User: The target is bacterial 8-oxo-dGTP diphosphatase.

Target sequence: MITVVAAIIRQDNTILLTRRKQGQWLAGYWEFPGSKLEDVETLQACLEREIHEELRLTVQAGDVVSTNIHTYDHATIRLVALETTIKEGSPVLTVHDDMAWVPVSRLLNYQLAPADIPVAQMLADR

Starting nanobody, numbered sequentially like the target: QVQLVESGGGLVQAGGSLTLSCVASGRISSEYLMGWFRQAPGKEREFVAAIRWSDGSTNYADSVKGRFTISRDDAKNTVYLQMNSLKPEETAVYYCAAALIFGSGSGVFVEEYWGQGTQVTVSS

Folding the sequences together gives this model.
């Protein structure tokens, strides 16, 4: 089973989305920033490390917002979304080509990576 | 396992057209993306186009939008790339690829398969 963490980074009543660069799969799609969990990391440590690397933000990971299990012929994926608070800094894009602070009600107006759609739906439905 | 076999490459004059085909052997899960990458000599491999198997939704690199069209034939497990108005700088080896991807940051791959590539040469 592969675990992926995704950061729900809030600022006021908005959530950060980032856009995938040209040259890779899903170029131009929007996503919650995140990473694959490495062998010995906690979910929180993985998320905090990745957000610092990708966005130059110091964040504190909080509670699990959702867990989604995706089962395929050859793999099982667990996507874990975590509440995330900015402690220091402002986002600087290092691997993405755009970002947006998006009200929860408008998340589904973006062309989201398919795996992130259920997370956005759950956030919008509360 | 999935094996991918490309065909349709060749020599074409600038402004011309080619159609690439990619036949997949083995089972393609509905959640797979299938698509095309290209690699020009001395350059990094770059994304061209993809189609999601489940719903046929498409995604194109900005440099090819409006000129290239990706499509599929479910019955034949085949993906096509129609390339129109070709430019000399599009000379490259074109690779068919299939992937099961969870998008996050720089990309989280579950599985990825590549064809051996087909040469496309666009002469001026």
């Amino acid at each position: 089973m592969i675990t992926v963490v995704a950061a729900i980074i809030r600022q006021d009543n908005t959530i950060l989305l980032t856009r995938r660069k040209q040259g890779q799969w899903l170029a131009g799609y929007w996503e919650f920033p995140g990473s694959k969990l490495e062998d010995v990391e906690t979910l929180q440590a993985c998320l905090e490390r990745e957000i610092h690397e990708e966005l130059r933000l110091t964040v504190q990971a909080g509670d699990v917002v959702s867990t989604n299990i995706h089962t395929y012929d050859h793999a099982t994926i667990r996507l874990v979304a975590l509440e995330t608070t900015i402690k220091e800094g402002s986002p600087v894009l290092t691997v993405h080509d755009d970002m947006a602070w998006v009200p929860v009600s408008r998340l589904l107006n973006y062309q989201l990576a398919p795996a992130d759609i259920p997370v956005a739906q759950m956030l919008a439905d509360r | 396992q999935v094996q991918l076999v490309e065909s349709g490459g060749g020599l074409v004059q600038a402004g011309g057209s080619l159609t690439l085909s990619c036949v997949a052997s083995g089972r393609i899960s509905s959640e797979y993306l299938m698509g095309w990458f290209r690699q020009a000599p001395g350059k990094e491999r770059e994304f061209v186009a993809a189609i999601r198997w489940s719903d046929g939704s498409t995604n194109y690199a900005d440099s090819v939008k409006g000129r290239f069209t990706i499509s599929r034939d479910d019955a034949k497990n085949t993906v096509y790339l129609q390339m129109n108005s070709l430019k000399p700088e599009e000379t490259a080896v074109y690779y068919c690829a299939a992937a099961l991807i969870f998008g996050s940051g720089s990309g989280v791959f579950v599985e990825e398969y590549w064809g051996q590539g087909t040469q496309v040469t666009v002469s001026s």

Model: All structures and binding changes here are computed predictions, unconfirmed by measurement.

User: Should I worry that Leu33→Pro/Gly103→Asn in the binder might wreck binding?

Model: Yes, predicted binding is far worse. In the starting design, our reference, Leu33 in CDR1 rests against target Trp25 and Leu26, while Gly103 in CDR3 only grazes the target. The variant has no reliable pose, so contacts cannot show which mutation is responsible.

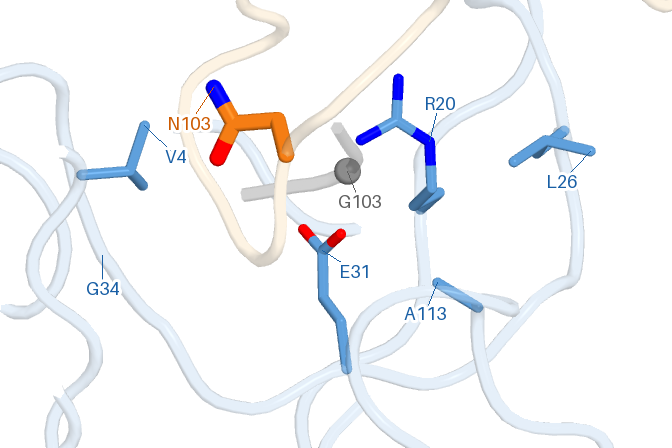
Gly103→Asn is shown with the old residue gray, the new orange, and target residues including Arg20, Leu26 and Glu31 blue. Dashes in these pictures mark polar contacts in a single prediction; the text counts only contacts that most of the models share.

User: Would Asn59→Ala/Leu100→Thr/Gly103→Asn hurt the binder's grip?

Model: Yes, it is expected to weaken binding. Asn103 gains a hydrogen bond to target Asp116, but Ala59 gives up one to the target's Ala27 backbone, and Thr100 loses leucine's contact with target Tyr72. Framework bonds to target Gln22 and Gly23 also disappear.

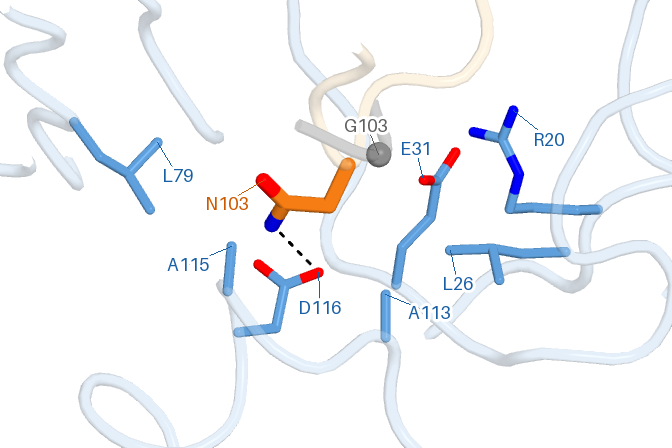
Gly103→Asn is shown with target Ala115 and Asp116.

User: Is Ser106→Pro predicted to improve on the reference?

Model: No, it is roughly equal. Both serine and proline merely brush target Arg20, Gln24 and Glu54, so there is probably little to gain or lose.

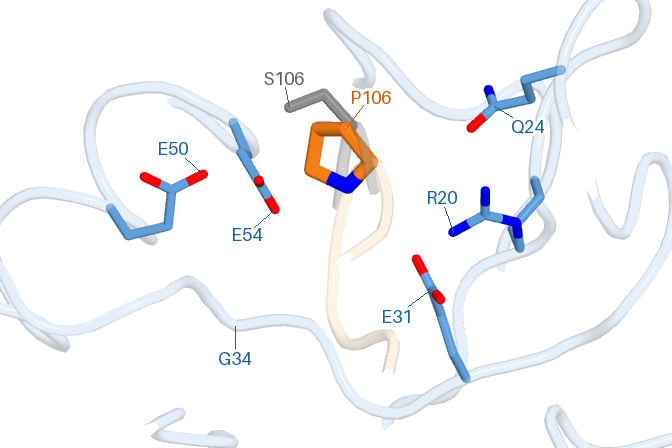
Ser106→Pro is shown with target Arg20, Gln24 and Glu54.

User: Does Gly35→Phe/Ile101→Phe hold the target more tightly?

Model: Seemingly not; its predicted grip loosens greatly. In the reference, binder Ile101 lies against target Trp25 and binder Gly35 just reaches it. Phenylalanines might crowd that ring, but there is no trustworthy pose to check.

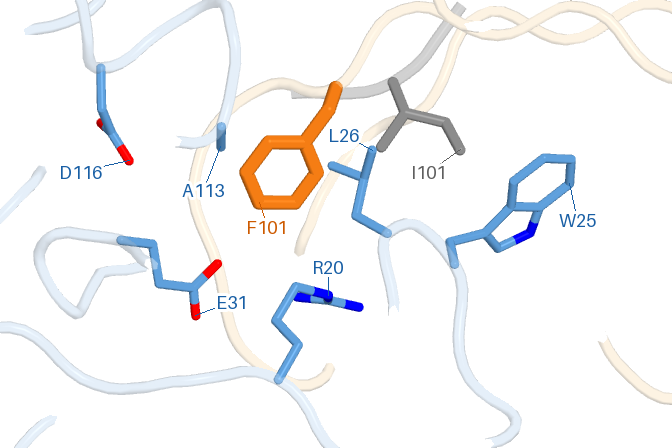
Ile101→Phe is shown with target Trp25 and Leu26.

User: I'm worried Asn59→Leu/Ala99→Ile might wreck binding. Should I be?

Model: Yes, binding is predicted to worsen sharply. Leucine cannot reproduce asparagine's hydrogen bond to target Ala27, and isoleucine adds bulk where alanine meets target Trp25. Either could matter, though no dependable pose emerges.

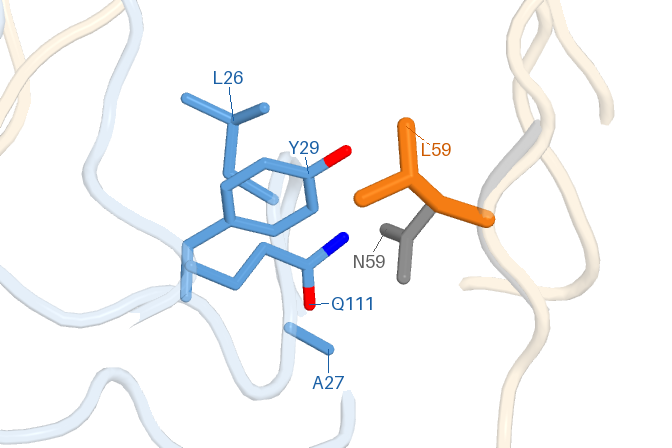
Asn59→Leu is overlaid on the earlier design's pose, with target Ala27 and Tyr29.

User: Would Ser104→Asp/Gly107→Tyr/Glu111→His hurt the grip?

Model: Yes, modelled binding weakens. Tyr107 reaches target Trp25, but Asp104 finds no stable partner and His111 loses glutamate's contact with target His74. The backbone bond from binder Gly105 to target Arg20 also goes.

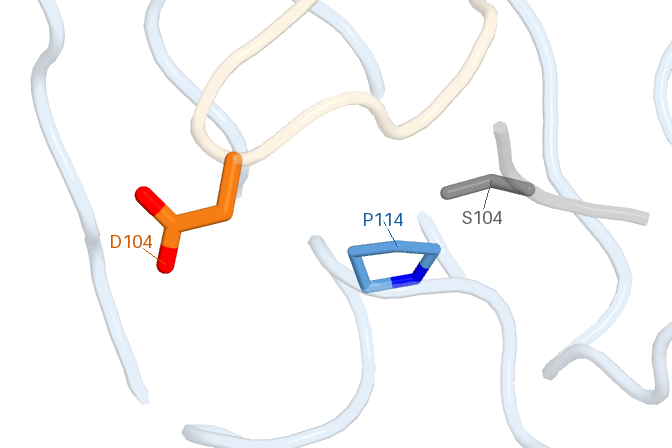
Ser104→Asp is shown with target Pro114, the old binder overlaid on the new pose.

User: Is Leu100→Ile a predicted improvement on the reference?

Model: No, it is about level. Both hydrophobic side chains lean on target Tyr72, which apparently tolerates either branching pattern.

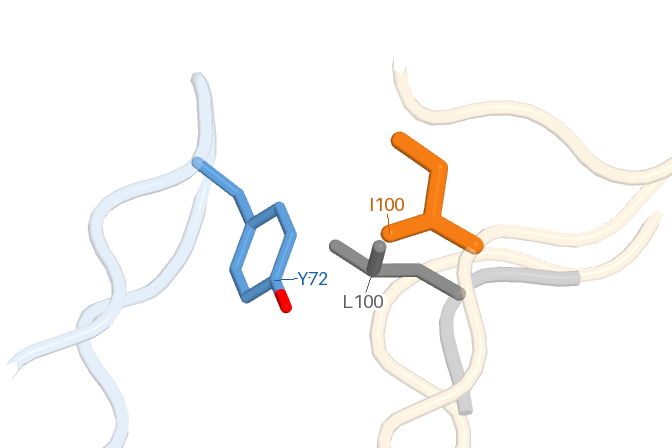
Leu100→Ile is shown with target Tyr72.

User: Does Gly107→Tyr alone hold on more tightly?

Model: Yes, according to the prediction, and it becomes the reference. Glycine hardly reaches target Arg20, whereas tyrosine hydrogen-bonds to it and lies against both it and target Leu26. Nearby contacts shift, with binder Val110 moving from target Ile77 to Tyr72. The earlier setback with Tyr107 therefore probably involves its companion mutations.

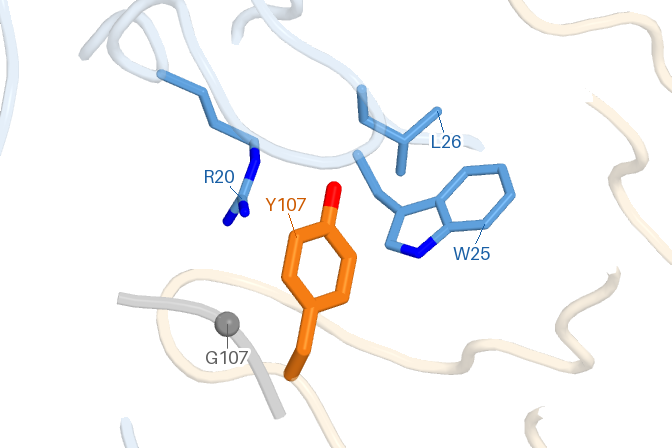
Gly107→Tyr is shown with target Arg20, Trp25 and Leu26.

User: Should I worry about adding Leu33→Phe/Arg52→Tyr?

Model: No, it is predicted to enhance binding, and both mutations join Tyr107 in the reference. Phe33 keeps target Trp25 and Leu26 and extends to Tyr29 and Pro114. Tyr52, like arginine, touches target Pro114, and binder Thr58 gains a backbone bond to target Gln111. Aromatic rings plausibly suit this largely nonpolar patch, though neither mutation is tested alone.

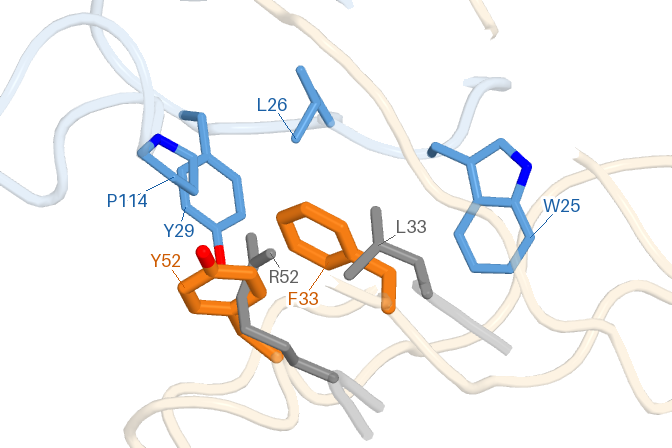
Leu33→Phe/Arg52→Tyr is shown with target Trp25, Leu26, Tyr29 and Pro114.

User: Would Ala99→Lys/Leu100→Met hurt the grip?

Model: Yes, computed binding is much weaker. The positions still touch target Trp25 and Tyr72 respectively, but that tryptophan loses its contact with binder Phe109 and its hydrogen bond to binder Glu112. A long, charged lysine may disturb the ring's surroundings, although methionine could contribute.

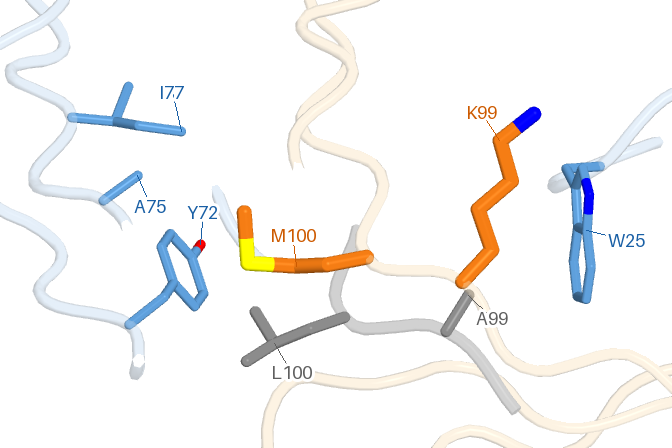
Ala99→Lys/Leu100→Met is shown with target Trp25 and Tyr72.

User: Is Asn59→Gln/Ser106→Asn/Glu112→Met predicted to beat the reference?

Model: No, it is a large step backward. Asn106 adds hydrogen bonds to target Gly34 and Ser35, and Gln59 keeps the one to target Ala27. However, target Trp25 loses its bonds to binder positions 59 and 112, while binder Phe47 loses its packing against that ring and its bond to target Gly23. Losses around this loop seem to outweigh the gains.

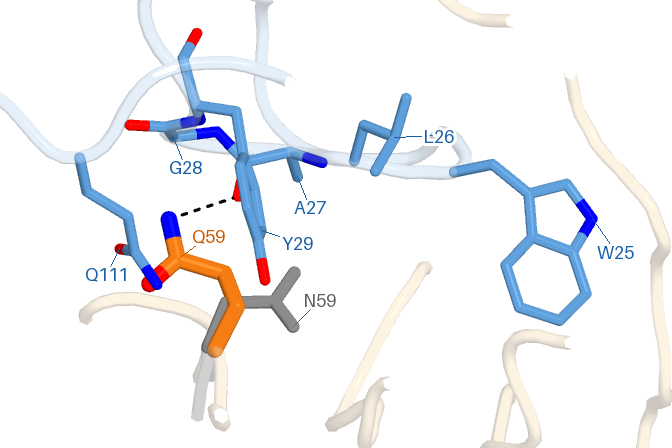
Asn59→Gln is shown with target Trp25, Ala27 and Tyr29.

User: Does Ser57→Arg/Asn59→Arg/Phe109→Arg hold on more tightly?

Model: Seemingly not; its modelled grip is far looser. Arg57 forfeits serine's hydrogen bond to target Tyr29, and Arg109 leaves target Trp25. Arg59 touches more of the target but lacks asparagine's bond to the Trp25 backbone, and binder Phe47 again loses its hold there. Long, charged side chains may fit this region poorly.

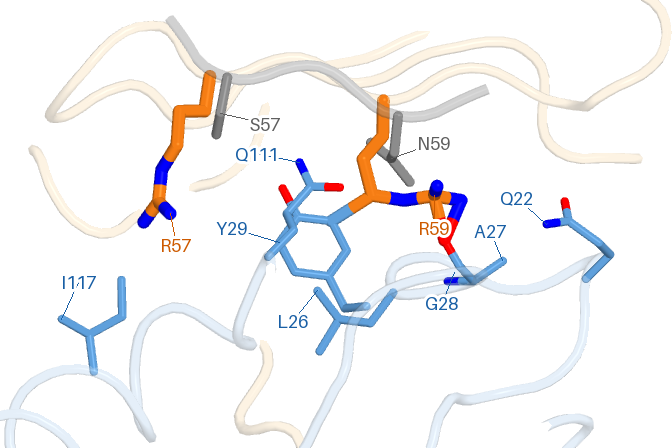
Ser57→Arg/Asn59→Arg is shown with target Ala27, Tyr29 and Gln111.

User: I'm worried Ile101→Ser/Phe102→Tyr might wreck binding. Should I be?

Model: Yes, predicted binding falls steeply. Tyr102 retains most of phenylalanine's contacts and hydrogen-bonds to target His70, though it loses target Val4. Small, polar Ser101 no longer covers target Trp25 as isoleucine does, a plausible cause that this pair cannot isolate.

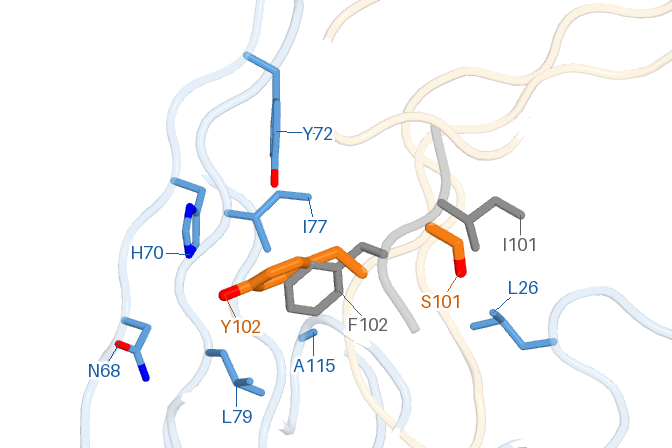
Ile101→Ser/Phe102→Tyr is shown with target Leu26, His70 and Ile77.

User: Would Gly103→Trp hurt the grip?

Model: Yes, it is expected to weaken binding. Tryptophan replaces glycine's glancing contacts with packing against target Arg20 and Leu26, but binder Glu111 loses its hydrogen bond to target His74. CDR3 may need glycine's small size or flexibility here.

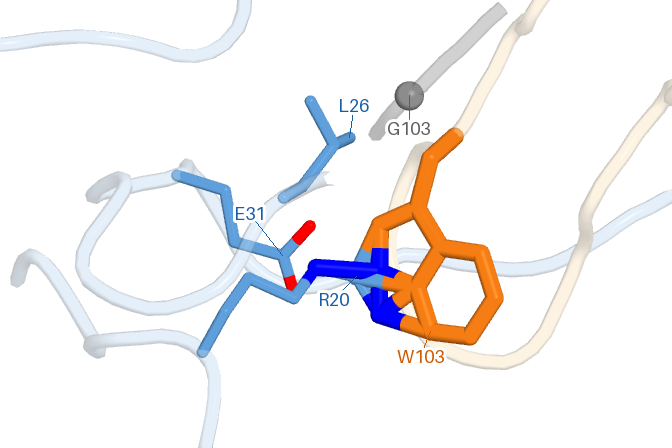
Gly103→Trp is shown with target Arg20, Leu26 and Glu31.

User: Is Ser106→Ala a predicted improvement on the reference?

Model: No, it is roughly equal. Alanine skims target Arg20, Gly34, Ser35 and Lys36 just as serine does, suggesting the hydroxyl is dispensable.

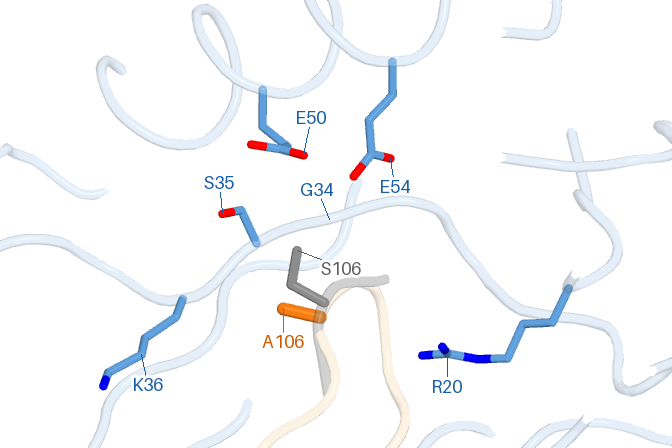
Ser106→Ala is shown with target Arg20, Gly34, Ser35 and Lys36.

User: Does Asn59→Lys hold on more tightly?

Model: Seemingly not; its predicted grip loosens drastically. The reference's Asn59 hydrogen-bonds to the target backbone at Trp25 and Ala27 and rests on target Tyr29. Lysine yields no reliable pose, but this lone mutation suggests that the short, neutral amide matters.

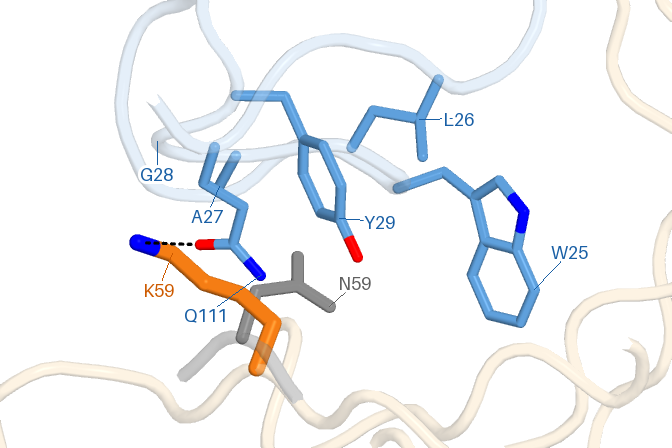
Asn59→Lys is shown with target Trp25, Ala27 and Tyr29.

User: Should I worry about Leu100→Gln/Ser104→Arg/Glu111→Arg?

Model: No, binding is predicted to improve, making this the reference. Gln100 keeps target Tyr72 and adds a hydrogen bond to the target's Asp73 backbone. Arg104 replaces serine's hydrogen bond to target Asp116 with a salt bridge, bonds to the target's Phe32 backbone, and reaches target Val4, Gly34 and Ser35. Arg111 retains target His74 while removing a negative charge near target Asp73. Binder Tyr107 shifts away from target Arg20 and Leu26 toward Val4. Better charge matching may explain the gain, but no single mutation can be credited.

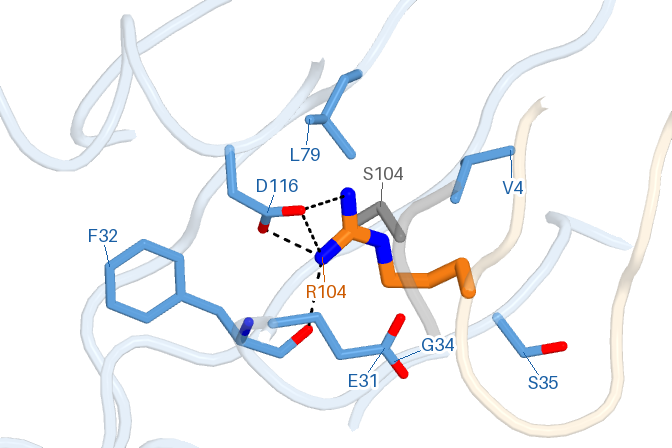
Ser104→Arg is shown with target Val4, Phe32 and Asp116.

User: Which design is best overall?

Model: The one carrying Leu33→Phe/Arg52→Tyr/Leu100→Gln/Ser104→Arg/Gly107→Tyr/Glu111→Arg. It is predicted to be far better than the start, with a confidently modelled interface.

Final sequence: QVQLVESGGGLVQAGGSLTLSCVASGRISSEYFMGWFRQAPGKEREFVAAIYWSDGSTNYADSVKGRFTISRDDAKNTVYLQMNSLKPEETAVYYCAAAQIFGRGSYVFVREYWGQGTQVTVSS

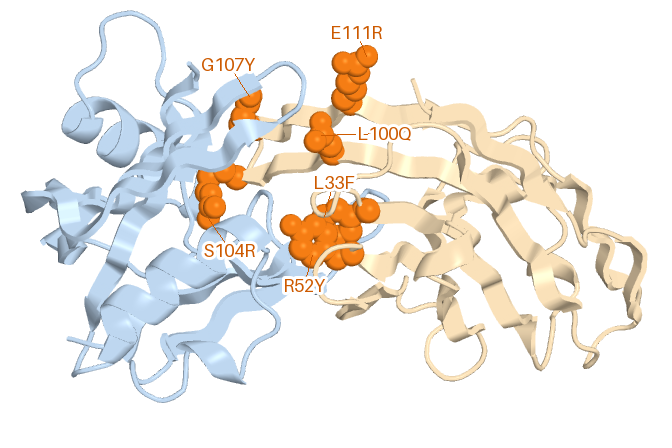
The final complex shows the target pale blue, the binder pale orange and the mutated side chains as orange spheres.

User: What does this target want from a binder?

Model: The predictions favor a snug pocket for target Trp25, built from binder Phe33, Phe37, Phe47 and Ile101, small alanines at 50, 97 and 99, and a hydrogen bond from Glu112. Beside it, they favor binder Asn59 against the target backbone and aromatics at binder 33 and 52 against target Pro114.

In CDR3, they favor Phe102 against target Ile77 and Ala115, glycine at 103 and tyrosine at 107. Gln100, Arg104 and Arg111 are favored as a set, near the target's acidic Asp73 and Asp116. Binder position 106 tolerates alanine or proline.

They argue most directly against lysine at binder 59 and tryptophan at 103. Designs with combined mutations also caution against other replacements at 59, proline at 33, bulk at 35 or 99, and trading contacts around target Trp25 for hydrogen bonds elsewhere.